# Reading a minibinder's interface with a Vibrio protein

The starting design is a 92-residue helical minibinder that lays its second helix across a DUF3316 domain-containing protein from Vibrio, with its first and third helices touching on either side.

Target sequence: MKRLLNLKTLLTITAASLSSMAFAGGYQWTTDEKTIEGHVVSSKAAAYREGLNMIMYFENLDSRQLSRFLTSQTDEADRSSVSIEDATVFVDEYLKRNGDIVYQPIMNVSYSYRSLISPDRQ

Starting design: SMYDTILDALDKLQKATEDSFAEAFLGLVAVMAIFFSLFPNDDLEAALQKVDTAFLDEGDVDKAQKEFKEFRSKFLSYIDENQDIKEALKRL

Modelled complex:
Amino acid sequence: MKRLLNLKTLLTITAASLSSMAFAGGYQWTTDEKTIEGHVVSSKAAAYREGLNMIMYFENLDSRQLSRFLTSQTDEADRSSVSIEDATVFVDEYLKRNGDIVYQPIMNVSYSYRSLISPDRQ
Amino acid sequence: SMYDTILDALDKLQKATEDSFAEAFLGLVAVMAIFFSLFPNDDLEAALQKVDTAFLDEGDVDKAQKEFKEFRSKFLSYIDENQDIKEALKRL
Repeated sequence: MKRLLNLKTLLTITAASLSSMAFAGGYQWTTDEKTIEGHVVSSKAAAYREGLNMIMYFENLDSRQLSRFLTSQTDEADRSSVSIEDATVFVDEYLKRNGDIVYQPIMNVSYSYRSLISPDRQ
Repeated sequence: SMYDTILDALDKLQKATEDSFAEAFLGLVAVMAIFFSLFPNDDLEAALQKVDTAFLDEGDVDKAQKEFKEFRSKFLSYIDENQDIKEALKRL
């Protein structure tokens, strides 16, 4: 895993993108959310570690790479415009029928992207 | 156990469709990062990096699936050849 964090550059781009989109013909901005479930594990520490690894992995991706996780089924999405607005992890705790207590990290990702309004016949 | 979690992550990615590959791959990477923090291994990390590159940089799910089969084979062989690591994973 050789990806480096570039948080400052990402934040600057996001702010500029939001302020300029009202007049762009043919495109509109969308904000959406995705929930990603990690593995059910027997240790709370392992659940938080997996959750942290998921966040850190996303923070090292550029927009096109993020698009493979977030907008892969959105044909009109501009893959270079994908940006993370917020990503958080919480750990769910469950009691199973056999008496075991288990934990599952859950990542909520809020993200934005622009999409083309009219695909073929503009 | 961490052993069972890794096996589950491997199984999920092996069974993943084109539509489910991304989430299954994220799950595998997240748990393998824990594994490599405990048991560094350049060859296994390089094999996993090939999956990452094929999927994220090239956008080629078919190639990523082929590279994953190679990673899975190498990882399972490594665990079978290193019973002390396998037993440690079962305790975690």

Binder Leu26 sits among the target's Ile36, Met54, Tyr57, Phe58 and Phe69. Helix 1 rests against target His39, while helix 3 meets Tyr57, Gln65, Arg68 and Phe69. All structures and changes in binding described here are computed, and none has been checked by measurement.

Substitutions are always in the binder. Each variant is compared with the baseline, the best design up to that point.

## The central helix and its flanks

Binder Lys12 grazes target His39, while Phe55 lies against target Arg68 and Phe69. Which binds more strongly, K12T/F55Q or the baseline?

Prediction: The baseline, by far. Gln55 keeps a backbone hydrogen bond to Arg68 but loses the ring's packing, and Thr12 makes no steady contact. The missing ring is a likely cause, though the pair is not separated.

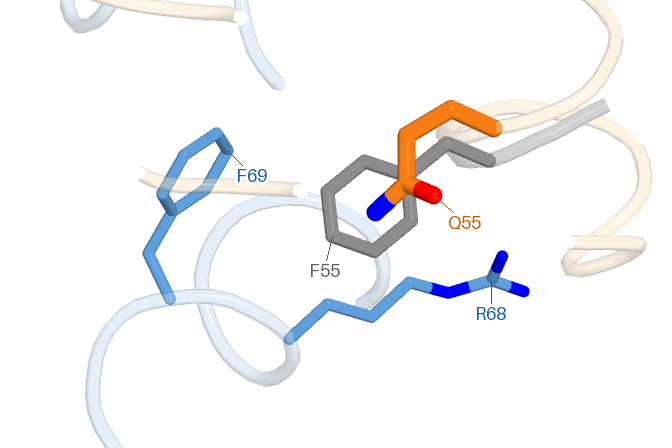
F55Q beside target Arg68 and Phe69, with the old side chain gray, the new one orange and target residues blue. Dashes in these pictures mark polar contacts in a single prediction; some don't hold up in repeat predictions, and the text doesn't count them.

Binder Ile34, on helix 2, touches target Arg49. How does I34M compare with the baseline?

Prediction: It probably binds better. Met34 reaches target Glu50 as well as Arg49, and its longer, flexible chain may fit along theirs more closely. I34M joins the baseline.

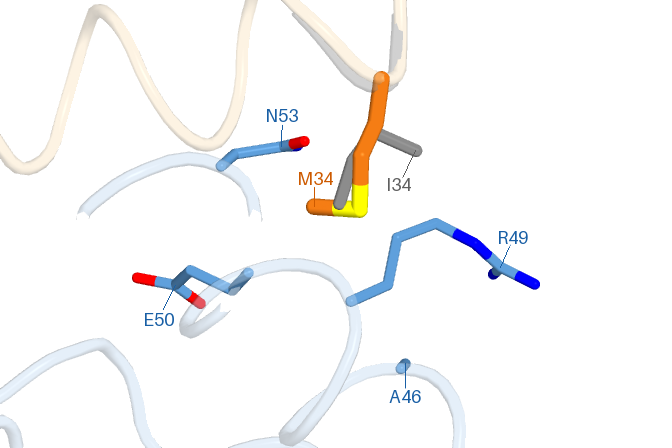
I34M beside target Arg49 and Glu50.

Binder Glu23 pairs with target Lys34 in the starting design but has no steady partner in this baseline. Would E23R be a step backward?

Prediction: Yes, binding worsens. Arg23 finds no partner either, and binder Leu56 loses contact with target Gln65. A positive charge near Lys34 may be unwelcome, although no direct contact shows this.

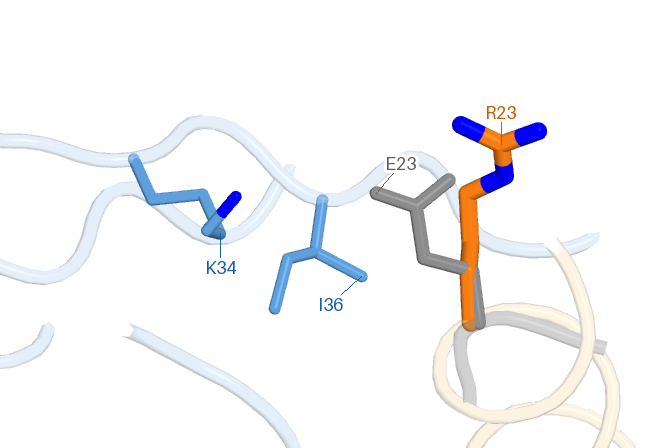
E23R near target Lys34 and Ile36.

Binder Gln14 and Lys15, on helix 1, have no lasting target contacts. Is Q14N/K15N worth pursuing for binding?

Prediction: Not for binding, which looks unchanged. Neither asparagine engages the target, so the baseline stays.

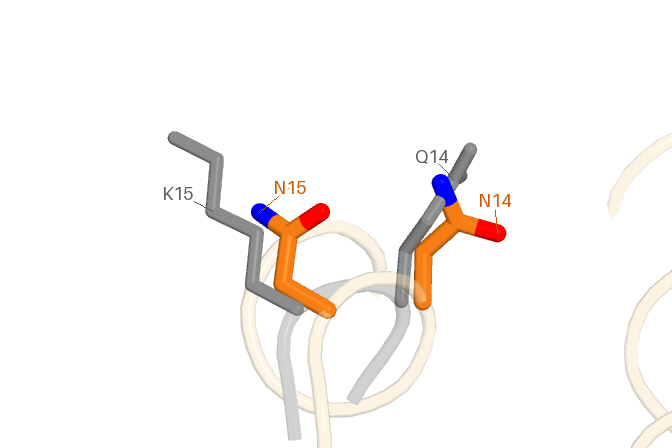
Q14N/K15N, with no target residue close enough to show.

Binder Ala30 hydrogen-bonds through its backbone to target Asn53, and binder Thr53 brushes target Arg3. Does A30S/T53S weaken or strengthen the association?

Prediction: It weakens it. Ser30 keeps the backbone bond and adds a hydrogen bond to target Glu50, while Ser53 loses touch. Taking a hydroxyl out of water may cost more than its new bond repays, but either substitution could be responsible.

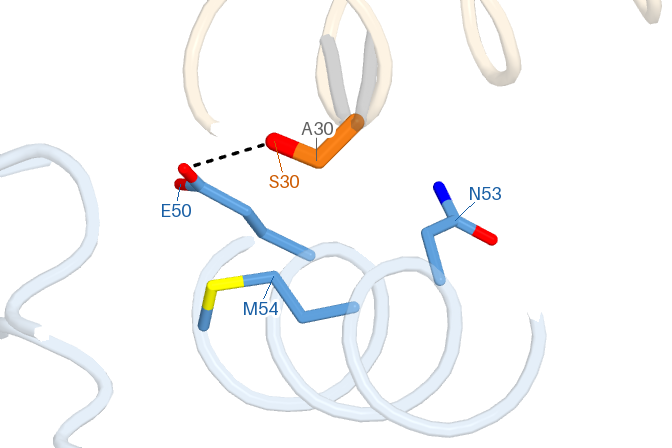
A30S beside target Glu50, Asn53 and Met54.

## Helix 3 and the surrounding surface

Binder Leu56 nestles among target Tyr57, Leu61, Gln65 and Phe69, with a backbone hydrogen bond to Arg68. True or false: L56F makes a weaker binder.

Prediction: True, and much weaker. Phe56 leans on Arg68 but loses the hydrogen bond and the Leu61 contact. Binder Phe55 also parts from Phe69, although Glu23 regains contact with target Lys34. The rigid ring probably fits poorly and disturbs its neighbor.

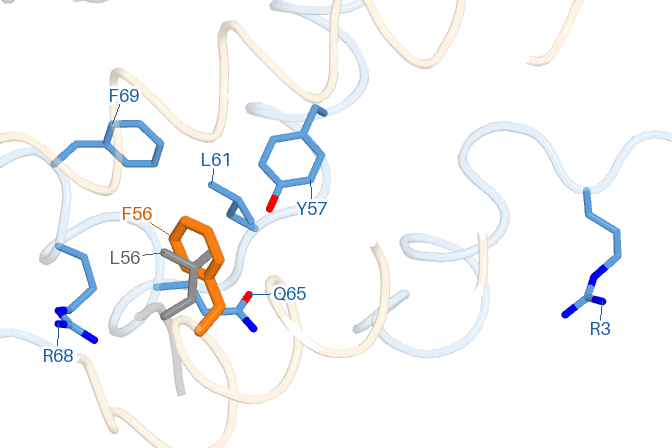
L56F among target Tyr57, Leu61, Gln65, Arg68 and Phe69.

Binder Ala33 touches target Asn53, while binder Ala46 has no steady contact. Which ranks higher for binding, A33Q/A46E or the baseline?

Prediction: Neither; they look equivalent. Gln33 only skims target Asn53 and Tyr57, and Glu46 engages nothing. Neither is kept.

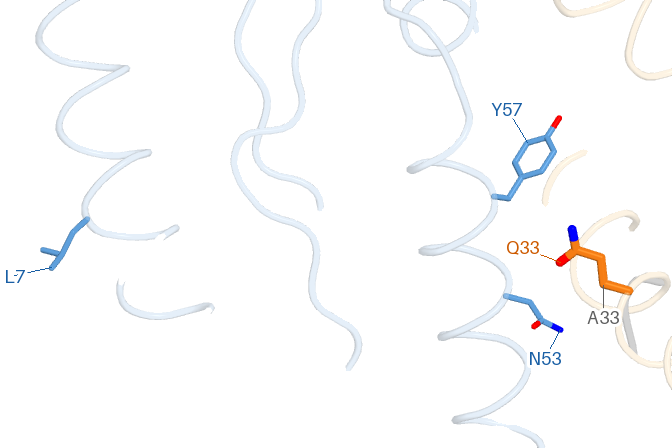
A33Q near target Asn53 and Tyr57.

Binder Asp52 forms a salt bridge with target Arg3 and a hydrogen bond with Tyr57; Asp60, in a binder loop, has no steady partner. How does D52E/D60S affect binding?

Prediction: It probably outperforms the baseline. Glu52 gives up the salt bridge but keeps the hydrogen bond and now lies against Tyr57. Binder Phe25 gains contact with target Phe69, while Leu56 loses its Tyr57 contact and backbone bond to Arg68. Glutamate's extra carbon may help, but Ser60, despite making no contact, could also contribute. Both substitutions join I34M in the baseline.

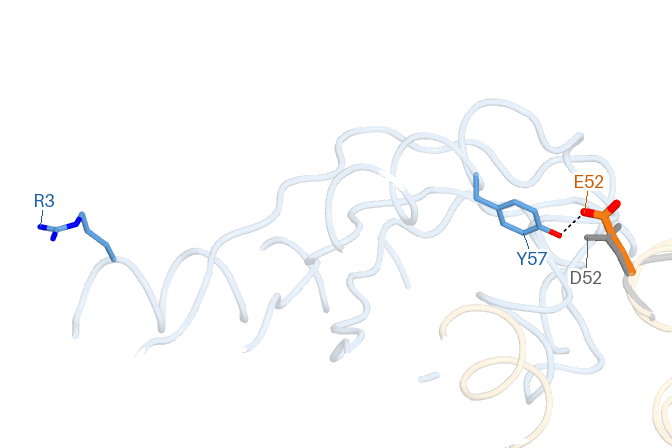
D52E beside target Arg3 and Tyr57.

Binder Thr17 sits in a loop without steady target contact. Would T17N be a step backward?

Prediction: No, more like standing still. Asn17 is equally uninvolved, and the baseline is retained.

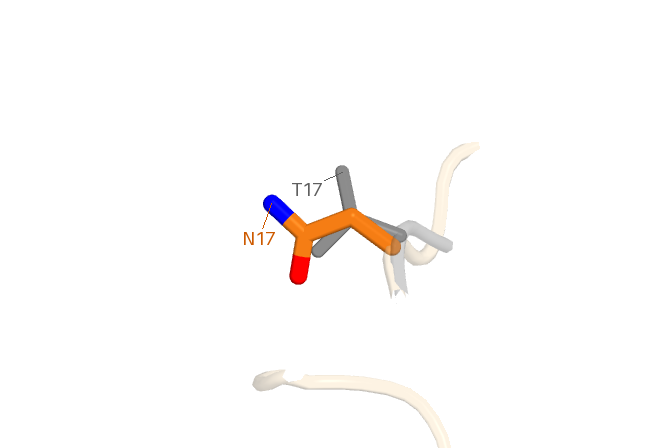
T17N, with no target residue near enough to show.

Binder Leu56 now touches target Gln65, Arg68 and Phe69. Is L56M worth pursuing?

Prediction: No, it binds worse. Met56 adds contact with target Leu61 and a backbone bond to Arg68, but binder Phe55 loses target Phe69, and Phe25 trades Phe69 for Tyr57. As with L56F, replacing leucine seems to unsettle the neighboring aromatic packing.

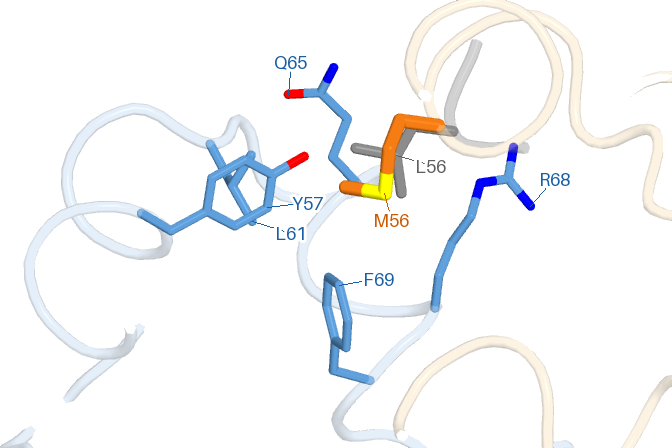
L56M among target Leu61, Gln65, Arg68 and Phe69.

Binder Glu23 still lacks a steady partner. Does E23D weaken or strengthen the association?

Prediction: It does neither. Asp23 forms a salt bridge with target Lys34, but exposed ion pairs often add little because water competes for both charges. Glu23 stays.

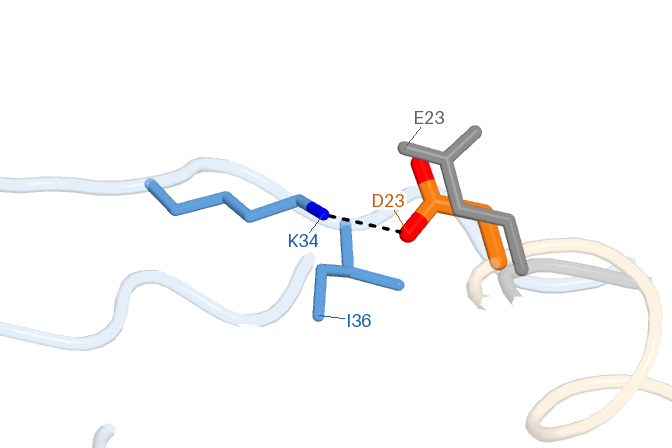
E23D near target Lys34 and Ile36.

Binder Glu52 rests against target Tyr57 and hydrogen-bonds to it. True or false: E52I weakens binding.

Prediction: True, severely. The variant cannot be placed reliably on the target, so its contacts are unknown. Isoleucine's side chain cannot hydrogen-bond as aspartate and glutamate both do here, which may explain the loss.

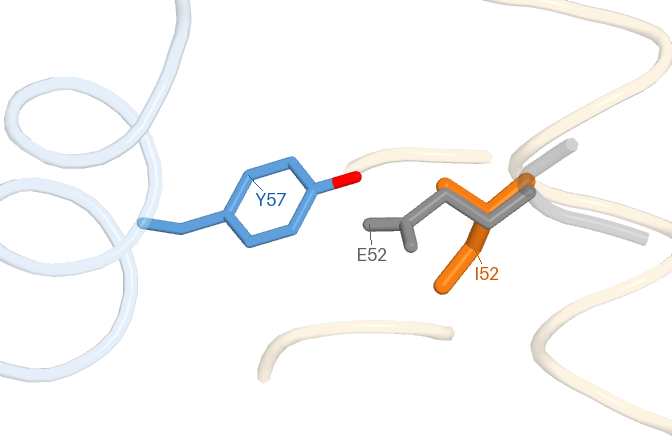
E52I near target Tyr57.

## The hydrophobic patch, His39 and Arg49

Binder Thr5 touches target His39 and Val41, and Leu26 fills the patch formed by target Ile36, Met54, Tyr57, Phe58 and Phe69. Which binds more strongly, T5Y/L26I or the baseline?

Prediction: The baseline, by a wide margin. Tyr5 loses His39, and Ile26 no longer reaches Ile36. Branching nearer the backbone may spoil the fit at 26, though the bulky tyrosine could matter as much.

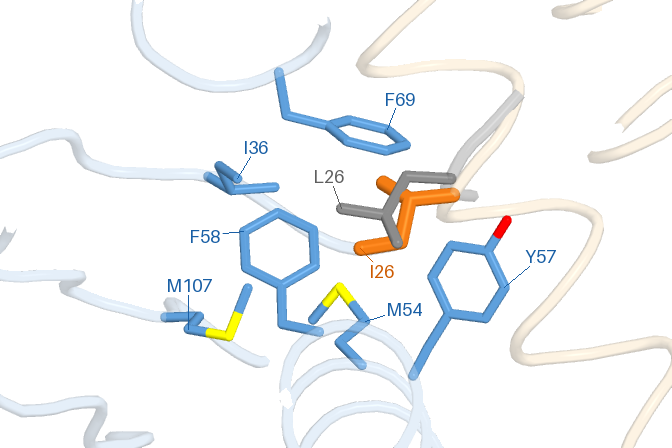
L26I among target Ile36, Met54, Tyr57, Phe58 and Phe69.

Binder Lys12 lightly meets target His39, and Phe25 lies against target Phe69. How does K12F/F25Y compare with the baseline?

Prediction: It probably falls far short. Tyr25 keeps Phe69 and both touches and hydrogen-bonds to target Tyr57, but Phe12 has no steady contact and the binder shifts position. Accommodating the hydroxyl might force that shift; the pair leaves the cause open.

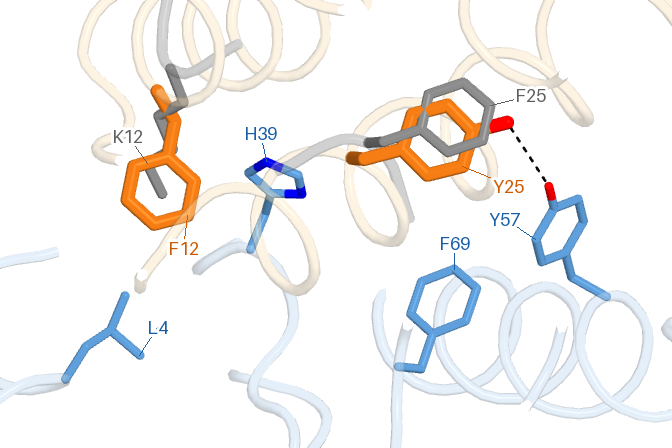
K12F/F25Y with target His39, Tyr57 and Phe69.

Binder Ala9 touches target His39, and Ala30 has its backbone bond to target Asn53. Would A9P/A30G be a step backward?

Prediction: Yes, binding worsens greatly. Both contacts survive and binder Ala33 gains Asn53, although Thr5 loses His39. These small changes hardly explain the drop. Proline and glycine both tend to destabilize helices, which is a more plausible cause.

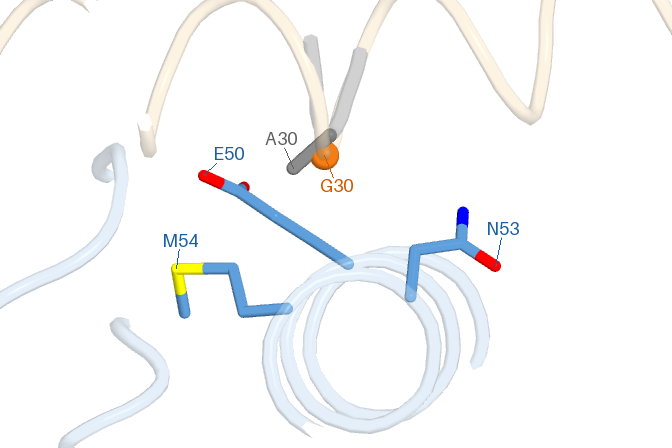
A30G beside target Glu50, Asn53 and Met54.

Binder Met34 lies along target Arg49 and Glu50, while Val61, on helix 4, grazes target Arg68. Is M34R/V61W worth pursuing?

Prediction: No, it binds worse. Arg34 loses Glu50 and brings its positive charge close to Arg49. Trp61 makes no steady contact, and binder Phe55 loses target Phe69. Repulsion is a reasonable suspect, but the tryptophan may share the blame.

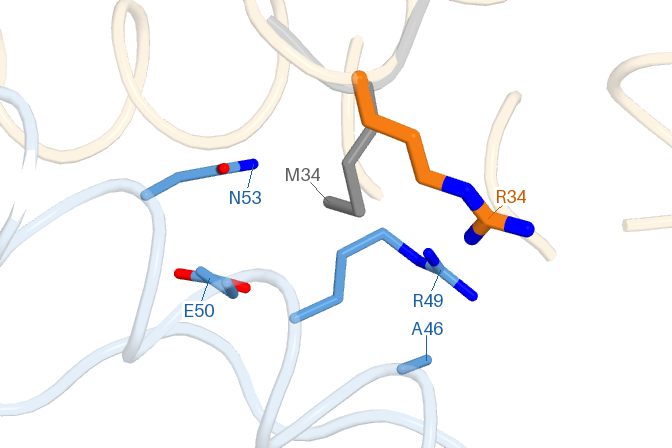
M34R beside target Arg49 and Glu50.

With binder Met34 still against target Arg49 and Glu50, does M34H weaken or strengthen the association?

Prediction: It does neither. His34 touches Arg49 and hydrogen-bonds to it, perhaps offsetting the lost Glu50 contact. Met34 is retained.

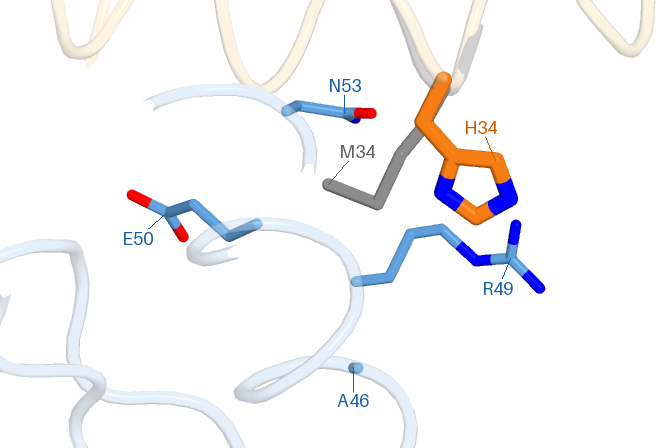
M34H beside target Arg49 and Glu50.

## What the target asks of a binder

The best design carries I34M/D52E/D60S and is predicted to bind far better than the starting design, with a confidently modelled interface.

Final design: SMYDTILDALDKLQKATEDSFAEAFLGLVAVMAMFFSLFPNDDLEAALQKVETAFLDEGSVDKAQKEFKEFRSKFLSYIDENQDIKEALKRL

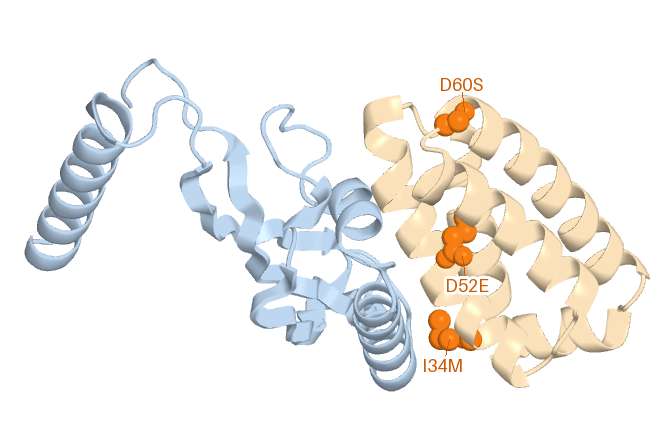
The final complex, with the target pale blue, the binder pale orange and side chains that differ from the start as orange spheres.

The predictions favor a nonpolar center: binder Leu26 in the target's hydrophobic patch, with Phe25, Phe55 and Leu56 gathered around target Phe69. Leucine outperforms both phenylalanine and methionine at 56, while the evidence at 25, 26 and 55 comes from paired substitutions.

Around that center, they favor an acidic hydrogen-bond partner for target Tyr57 at binder position 52, glutamate in the best design, and methionine or histidine at 34 against target Arg49. Paired variants also support keeping binder Thr5 and Ala9 against target His39, and Ala30 against target Asn53. Binder positions 14, 15, 17, 33 and 46 appear tolerant of the polar replacements tried.

The predictions argue against isoleucine at 52, arginine at 23 and probably at 34, and helix-breaking residues at the interface. An added hydrogen bond or salt bridge does not by itself improve predicted binding, especially when the surrounding packing suffers.